# Fitting an antibody to a loop and helix on a TNase-like protein

How do you hold a surface that changes its chemistry every few residues? The site on this TNase-like domain-containing protein pairs a loop rich in acids and prolines with a helix bearing positive charges, and has a patch of greasy side chains alongside. A binder must accommodate all of these while supplying partners for any polar groups it covers.

The target sequence: MADVIYGIVTEVIDGDTFKVKVYYQSANNKAKYGDNETVRIANIDAPEIPSAAGLRAKVHLENKLKGRNVRLEIQARDTYGRLVCKVRLA

The starting antibody Fv: VH: EVKLEESGGGLVQPGGSMKLSCATSGFELSKFFMDWVRQSPEKGLEWVAEILTEFYGSATYYAESVKGRFTISRDDSKRRVYLQMNTLRAEDTGIYYCTGIESKDTYFKYWGQGTLVTVSA VL: DVVMTQTPLSLPVSLGNQASISCRSSQSLLTKNGITYLHWYLQKPGQSPKLLIYKVSNRASGVPDRFSGSGSGTDFTLKISRVEAEDLGVYFCSQALYAPHTFGSGTKLEIK

A model of the two together, with the target as the first chain:
């Protein structure tokens, strides 16, 4: 069963990666997850940022998520320390 | 087997309208930005329009030369991409290719055979 | 828009000889991440374009190693070390760094 945390999106890095401030988690989840996490969206691969397509994807993810409440279903933590998550608006 | 098959081209008078269709199979369309690129002797290969995936709101982009006249759309459940062309001009004449960019990439990965559009008085 | 200029426009070559095609961009394609979004396509006679080389020097799946790409900034080169009959067609460079995507005018490779 995957862990679930909630947070507010503070910064969008690129078309598939963003930062959150975590505001809801259980006591067990607090031992596993920080107050600030970087999230990599599961099963979405955005174009690389300096490219025209990458910048467009980033803008649209910002419009969709920045400043919004999100529910994060955590699938893994990757080798860069990012949470790989299924993401939906809360 | 990957397939993209354009249809709907033909002869049309200036000021006329035409709708192109692209039937796709053999790849996961929902992971692709889909594009139209046209080819003419005068201008060579020219990017025309792009539609992003549903994840990015199916946002659309157009070449300046076609803005306000052309509309790209997609129906992933039917595995189709469309190009509605209005107020056609002679300079819109060419072979129109349905193509796409897997969203993680920046190159046109798959191309259809093309459909000829001729705008002539 | 970024203008992509190819030379020569027509390149007759004998089978087995080397061919070299130049592509020049009107703006530098250098990026801070070190990746250059310069791609090459081949359009064989009667066919649509097909990806040949991506990101300057990476061959697409199924492309023989006699094809190689190089270059940086504004100047890029496609080389074919030993031209075969199946290589004939029109070669296009393309840039994907700046919107909109733009293509070179094409170089028609012809067998002497």
């Amino acid at each position: 069963m995957a862990d679930v945390i909630y947070g507010i999106v503070t910064e969008v890095i690129d078309g598939d990666t963003f930062k959150v401030k975590v505001y809801y988690q259980s006591a067990n989840n607090k031992a596993k997850y920080g107050d600030n996490e970087t999230v990599r969206i599961a099963n979405i691969d955005a174009p690389e940022i300096p490219s025209a397509a990458g910048l467009r994807a980033k803008v649209h993810l910002e419009n969709k998520l920045k400043g919004r409440n999100v529910r994060l279903e955590i699938q893994a933590r990757d080798t860069y320390g990012r949470l790989v998550c299924k993401v939906r608006l809360a | 087997e990957v397939k993209l098959e354009e249809s709907g081209g033909g002869l049309v008078q200036p000021g006329g309208s035409m709708k192109l269709s692209c039937a796709t199979s053999g790849f996961e369309l929902s992971k692709f930005f889909m594009d139209w690129v046209r080819q003419s002797p005068e201008k060579g290969l020219e990017w025309v329009a792009e539609i992003l995936t549903e994840f990015y709101g199916s946002a659309t982009y157009y070449a300046e030369s076609v803005k306000g006249r052309f509309t790209i759309s997609r129906d992933d459940s039917k595995r189709r991409v469309y190009l509605q062309m209005n107020t056609l001009r002679a300079e819109d004449t060419g072979i129109y290719y349905c193509t796409g960019i897997e969203s993680k990439d920046t190159y046109f990965k798959y191309w259809g055979q093309g459909t000829l559009v001729t705008v002539s008085a | 828009d970024v203008v992509m200029t190819q030379t020569p426009l027509s390149l007759p070559v004998s089978l087995g000889n080397q061919a070299s095609i130049s592509c020049r961009s009107s703006q530098s394609l250098l990026t801070k991440n070190g990746i250059t979004y310069l791609h090459w396509y081949l359009q064989k006679p009667g066919q649509s374009p097909k990806l040949l080389i991506y990101k300057v020097s990476n061959r697409a799946s199924g492309v023989p190693d006699r094809f190689s790409g190089s270059g940086s900034g504004t100047d890029f080169t496609l080389k074919i070390s030993r031209v075969e009959a199946e290589d004939l067609g029109v070669y296009f460079c393309s840039q994907a760094l700046y919107a909109p995507h733009t293509f070179g005018s094409g170089t028609k490779l012809e067998i002497k």

The prefixes H: and L: mark the antibody's heavy and light chains, each numbered sequentially, and residues without a prefix belong to the target. All structures and binding changes here are computed, and none is confirmed by measurement. Each trial mutates the baseline, the best design up to that point, and is compared with it.

## Trial 1: H:Y56V

H:Y56, in CDR-H2, hydrogen-bonds to the backbone of G15 and rests against G15, A57 and H60. In the modelling, H:Y56V appears to compromise binding severely.

The mutant has no reliable pose, so there are no new contacts to read. Valine has neither tyrosine's reach nor its hydroxyl, and probably cannot bridge the glycine and the helix. The baseline stays as it is.

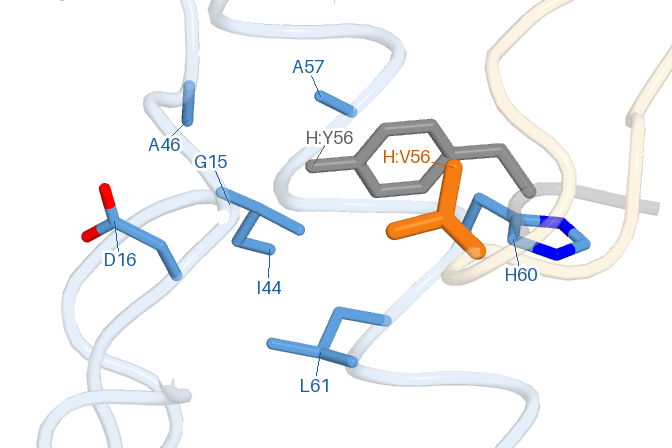
H:Y56V near target residues G15, A57 and H60, with the old side chain in gray, the new one in orange and the target in blue. Throughout, dashed lines are the polar contacts of just the one model drawn; the description keeps to bonds found in a majority of the models.

## Trial 2: L:A96S

L:A96, in CDR-L3, makes a backbone-to-backbone hydrogen bond with A52 of the target helix. Grafting L:A96S onto the baseline improves its predicted grip on the target.

Serine keeps that bond and adds no target contact, while elsewhere H:F55 comes to lean on K64. The local contacts don't explain the gain, though a subtle effect on loop shape is possible. L:A96S joins the baseline.

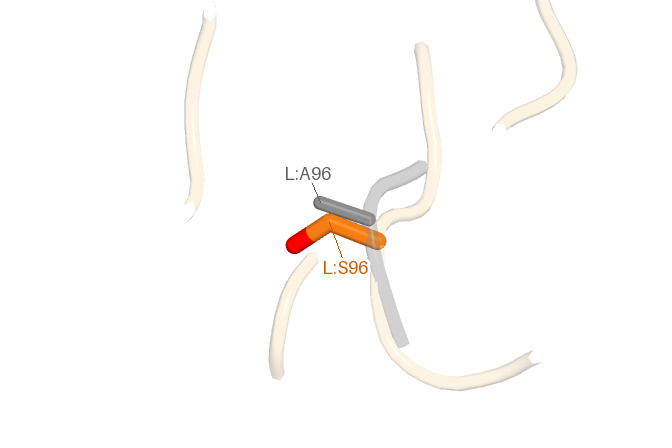
L:A96S, with no target residue close enough to be drawn.

## Trial 3: H:F55W

H:F55, in CDR-H2, nestles against I41, I44, L61 and K64, and its backbone hydrogen-bonds to K64. The computed outcome of H:F55W is a less stable complex.

Tryptophan touches the same residues, though the hydrogen bond is absent in this model. The larger ring reaches no new partner and may simply fit this hydrophobic patch less comfortably. Phenylalanine stays.

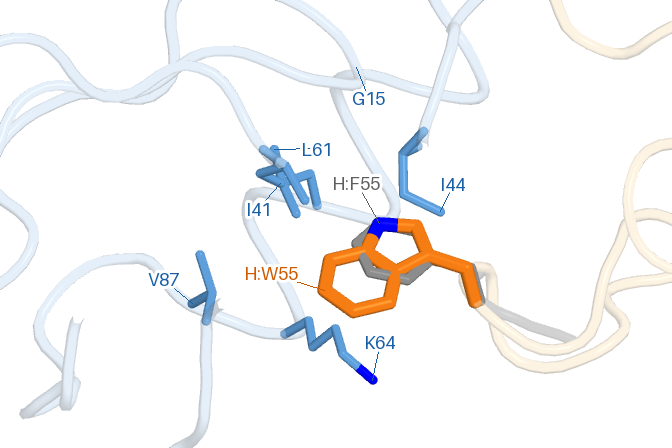
H:F55W beside target residues I41, I44, L61 and K64.

## Trial 4: L:Y37F/L:A99S/L:H101E

L:Y37, in CDR-L1, lies against E48, P50 and S51 and hydrogen-bonds to E48 and the I49 backbone. In CDR-L3, L:A99 only grazes A52 and R56, and L:H101 has no lasting target contact. For engagement of the target, the predicted result of the three mutations is an improvement.

L:F37 gives up the hydrogen bonds but covers the loop from E48 to S51. L:S99 now hydrogen-bonds to R56, and L:E101 forms a salt bridge with it. H:E50, already paired with that arginine, also presses against it, while H:F55 loses its side-on contact with K64.

Arginine can donate several hydrogen bonds at once, so surrounding it with oxygen atoms is a plausible source of the gain. No mutation can be credited individually, and all three carry forward.

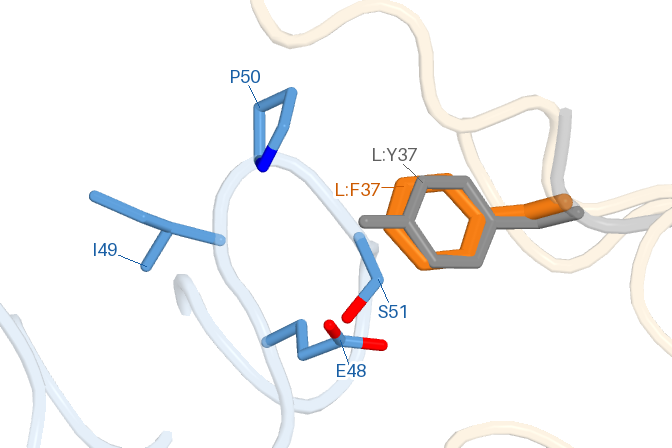
The L:Y37F mutation beside target residues E48, I49, P50 and S51.

## Trial 5: L:P100D

L:P100 sits between the new partners of R56 and only brushes the arginine itself. My read on the prediction for L:P100D is a probable loss in affinity.

The aspartate finds no stable contact. H:E50 no longer presses against R56, and H:F55 loses its hydrogen bond to K64. Proline restricts the backbone and may help hold CDR-L3 in shape, a job that an extra acid cannot do. The mutation is dropped.

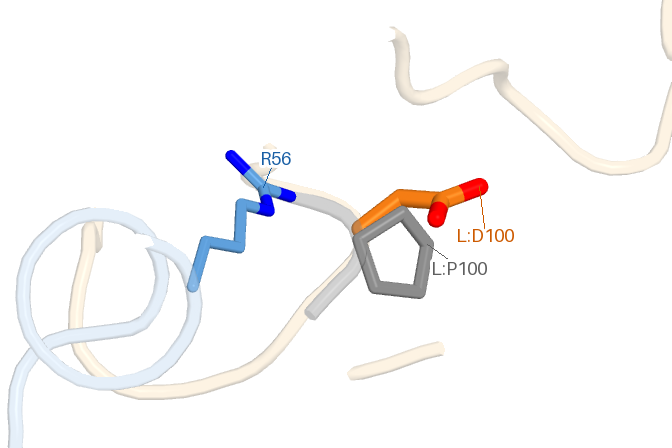
L:P100D near target residue R56.

## Trial 6: H:F55H

In the current baseline, H:F55 touches I41, I44 and L61 and has its backbone bond to K64. According to the model, H:F55H appears to weaken binding sharply.

Histidine keeps the isoleucines but loses L61 and K64. H:L52 also slips off R56, although H:Y61 gains a hydrogen bond to that residue's backbone. A smaller, more polar ring is probably a poor match for such an oily patch, and the baseline is unchanged.

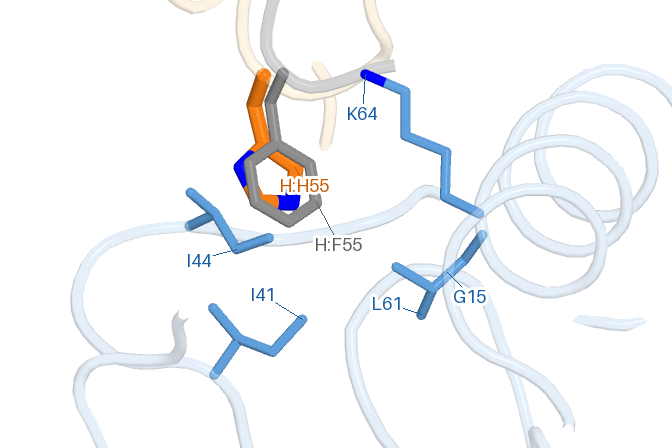
H:F55H among target residues I41, I44, L61 and K64.

## Trial 7: H:F55W

Tryptophan returns, now on the baseline with the remodelled light chain, replacing the phenylalanine that contacts I41, I44, L61 and K64. Adding H:F55W loosens the predicted grip on the target.

This time all of that position's contacts survive, including the K64 hydrogen bond, while H:L52 loses touch with R56. The missing bond in trial 3 therefore cannot explain both results. A mismatch in size or shape is the likelier common cause, and H:F55 remains.

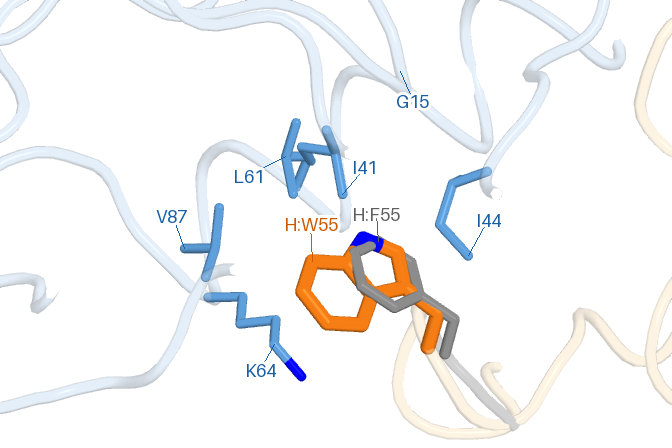
H:F55W with target residues I41, I44, L61 and K64 around it.

## Trial 8: L:T31F

L:T31, in CDR-L1, rests on P50 of the target loop. L:T31F is predicted to destabilize the complex substantially.

Phenylalanine still touches just P50, and nearby L:N33 loses its hydrogen bond to the I49 backbone. H:Y61 again bonds to the R56 backbone. Aromatic rings often stack well on proline, but here the bulk may push CDR-L1 out of position. Threonine is kept.

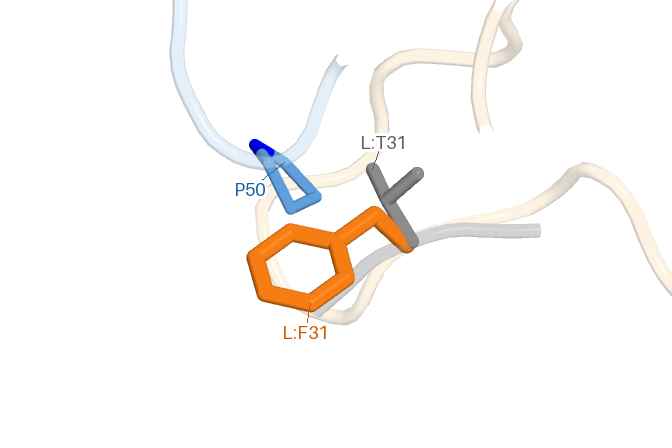
L:T31F next to target residue P50.

## Trial 9: L:F37L

L:F37 spreads across E48, I49, P50 and S51. The modelled effect of L:F37L on target engagement is a large loss.

Leucine holds on to S51 alone. Over in the heavy chain, H:F55 loses L61 and its bond to K64, while the H:Y61 bond to R56 appears. Leucine is hydrophobic too, so what is missing is probably the broad, flat face of the ring. The baseline keeps L:F37.

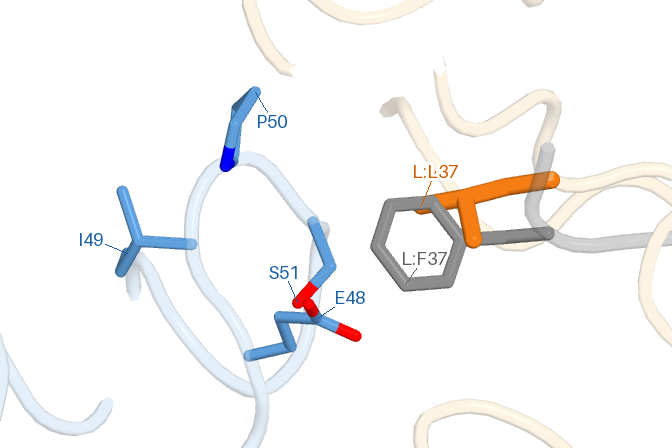
L:F37L alongside target residues E48, I49, P50 and S51.

## Trial 10: H:I101R

H:I101, in CDR-H3, makes only glancing contact with A53. Reading the prediction for H:I101R, I see a probable gain in affinity.

The new arginine sits close to R56, where like charges should repel. H:F33 also loses contact with A53 and A57, and H:E50 stops pressing against R56. On the other hand, H:K104 gains a backbone-to-backbone hydrogen bond with D45.

CDR-H3 may be settling better against the target loop, but the contacts don't clearly account for the result. H:I101R enters the baseline.

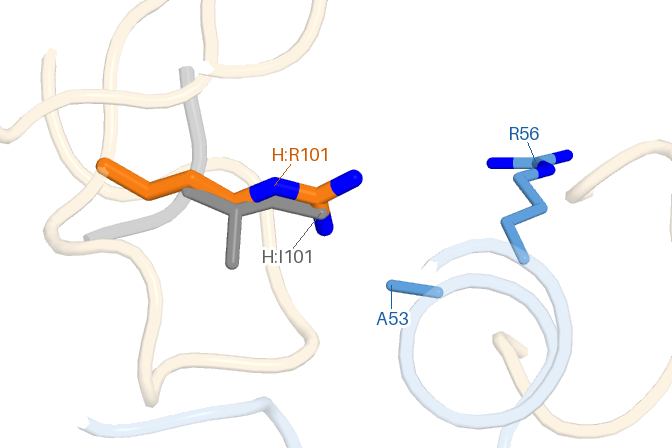
H:I101R near target residues A53 and R56.

## Trial 11: H:K104S

H:K104, in CDR-H3, lies against D45 and now shares that backbone bond with it. In the computed complex, H:K104S appears to compromise binding.

Serine still touches D45, but the bond is gone. New contacts from H:L52 to R56 and from L:F37 to P50 do not make up the difference. Lysine may help position this stretch of backbone, and its charge suits an acidic neighbour even without a salt bridge. It stays.

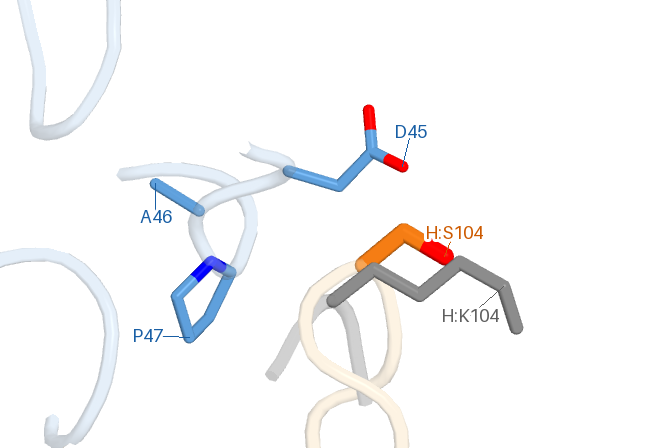
H:K104S beside target residues D45, A46 and P47.

## Trial 12: L:I35K

L:I35, in CDR-L1, leans on E48. Grafting on L:I35K leaves the predicted grip essentially unchanged.

Lysine preserves the contact and adds a salt bridge to E48, and H:Y61 picks up its bond to the R56 backbone. E48 already has a partner in L:K55, however, and a new ion pair may barely repay the cost of displacing water. The mutation is not adopted.

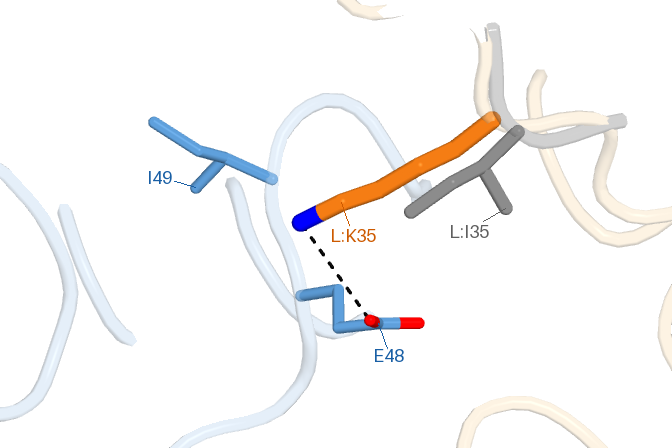
L:I35K next to target residues E48 and I49.

## Trial 13: L:F37V

In this baseline, L:F37 rests against E48 and S51. The predicted outcome of L:F37V is a much less stable complex.

Valine only skims P50 and S51, and H:T106 loses its contacts with P47 and S51. Gains by L:E101 at A52 and H:Y61 at R56 do not compensate. As with leucine, a smaller aliphatic side chain seems unable to support the loop, so the ring is retained.

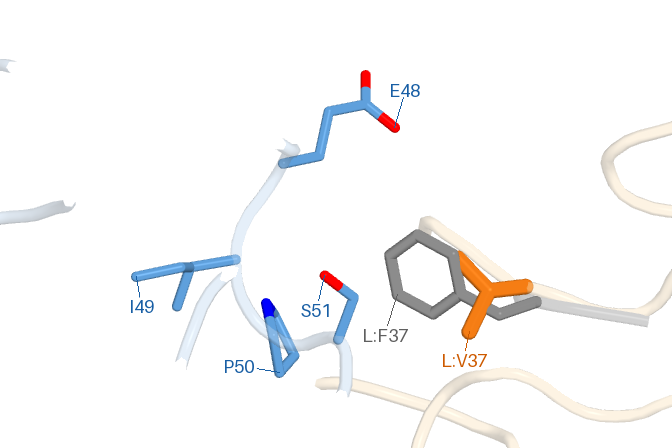
L:F37V facing the target loop from E48 to S51.

## Trial 14: H:Y56F

H:Y56 still touches G15, A57 and H60, with hydrogen bonds from its side chain to the G15 backbone and from its own backbone to H60. For target engagement, H:Y56F is computed to be a loss.

Phenylalanine keeps the ring's contacts and the H60 bond, and even adds I44 and A46, but it cannot bond to G15. Since valine fared far worse in trial 1, the ring and the hydroxyl probably both contribute. Tyrosine stays.

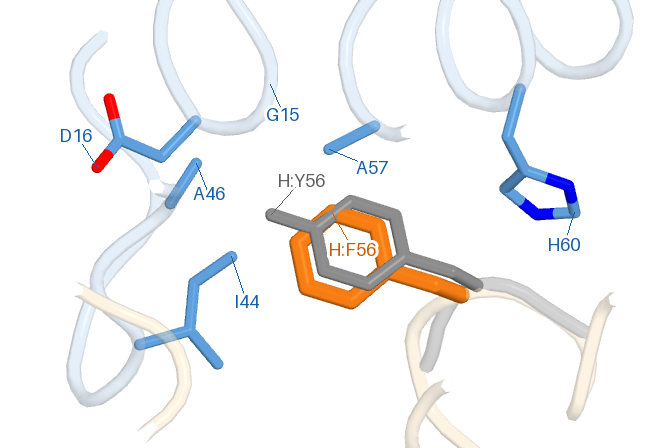
H:Y56F among target residues G15, I44, A46, A57 and H60.

## Trial 15: H:K104S/H:D105G/L:I35K

H:K104 touches and hydrogen-bonds to D45, its neighbour H:D105 grazes P47, and L:I35 leans on E48. My reading of the model for this combination is probably no real difference in affinity.

H:S104 and H:G105 make only faint contact with the loop, and the hydrogen bonds from heavy positions 103 and 104 to D45 disappear. Meanwhile L:K35 forms its salt bridge with E48, and H:F33, H:L52 and H:R101 gain contacts along the helix.

H:K104S alone was unfavourable, so the other mutations seem to offset it, perhaps by removing an acid near an acidic loop. H:D105G has no solo trial to test that idea. None of the three carries forward.

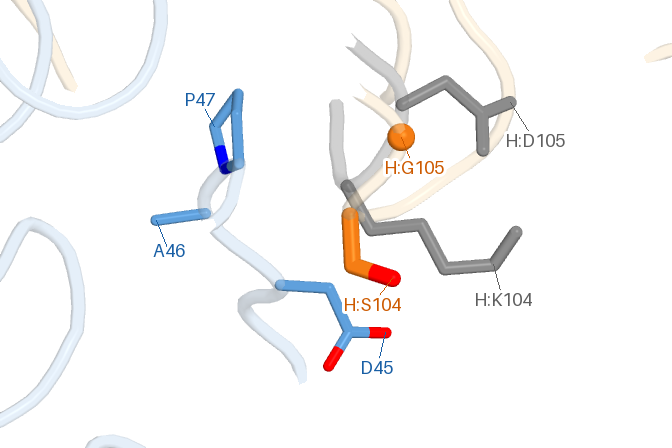
H:K104S/H:D105G near target residues D45, A46 and P47.

## Trial 16: L:N33Q/L:L97F/L:S99N

L:N33 hydrogen-bonds to the I49 backbone, L:L97 touches P50 and shares a backbone bond with A52, and L:S99 hydrogen-bonds to R56. In the prediction, these mutations together appear to compromise binding badly.

L:F97 and L:N99 keep their predecessors' contacts, while L:Q33 trades the I49 bond for contact with P50. That bond also vanished in trial 8, which makes it a suspect. But all three side chains grow, so crowding is plausible too, and the blame cannot be assigned. The baseline stands.

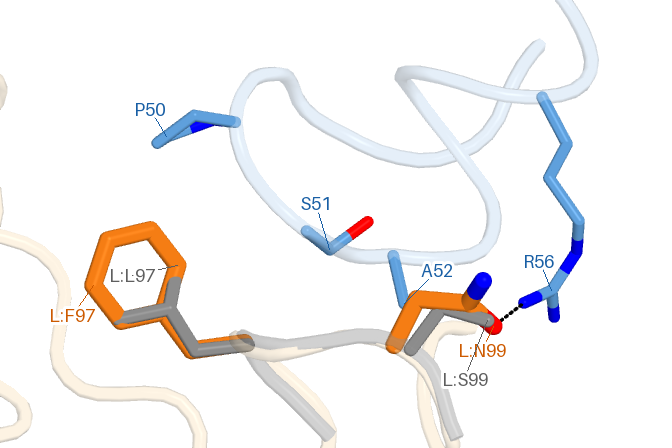
L:L97F/L:S99N near target residues P50, S51, A52 and R56.

## The final design

The best design overall is the one from trial 10, carrying H:I101R/L:Y37F/L:A96S/L:A99S/L:H101E. It is predicted to bind far better than the starting antibody, and its interface is modelled with confidence.

Its sequences: VH: EVKLEESGGGLVQPGGSMKLSCATSGFELSKFFMDWVRQSPEKGLEWVAEILTEFYGSATYYAESVKGRFTISRDDSKRRVYLQMNTLRAEDTGIYYCTGRESKDTYFKYWGQGTLVTVSA VL: DVVMTQTPLSLPVSLGNQASISCRSSQSLLTKNGITFLHWYLQKPGQSPKLLIYKVSNRASGVPDRFSGSGSGTDFTLKISRVEAEDLGVYFCSQSLYSPETFGSGTKLEIK

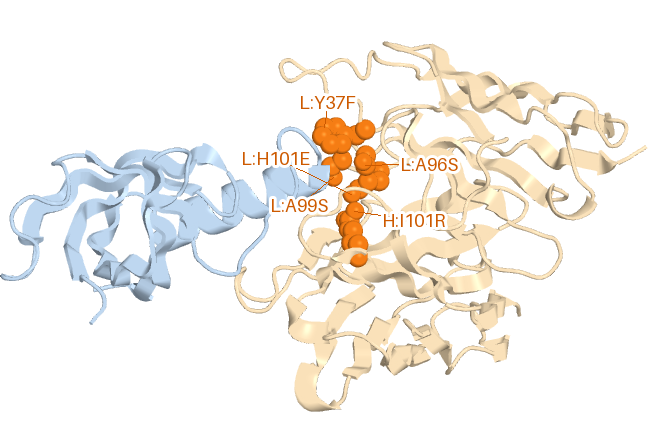
The whole final complex, with the target in pale blue, the binder in pale orange and the side chains that differ from the start as orange spheres.

## What this target wants

The predictions favour aromatic rings of a particular size at the main anchors. Phenylalanine at H:55 suits the I41, I44 and L61 patch, and tyrosine at H:56 lies against the helix while bonding to G15. A ring at L:37 supports the loop from E48 to S51.

Around R56, they favour acids and a small polar side chain: H:E50, L:E101 and L:S99, the last two assessed only as part of a group. Along the loop and the start of the helix, the preferred design bonds to the target's backbone, through H:S103 and H:K104 at D45, L:N33 at I49, and L:S96 and L:L97 at A52. Serine at L:96 and arginine at H:101 are also favoured, for reasons the contacts leave unclear.

The models argue against shrinking the aromatic anchors, enlarging H:F55, putting a bulky ring at L:31 or swapping L:P100 for an acid. They also caution against trusting an added contact by itself: another salt bridge to E48 brings no predicted benefit, and the H:Y61 bond to the R56 backbone turns up only in designs that fail to improve on their baseline.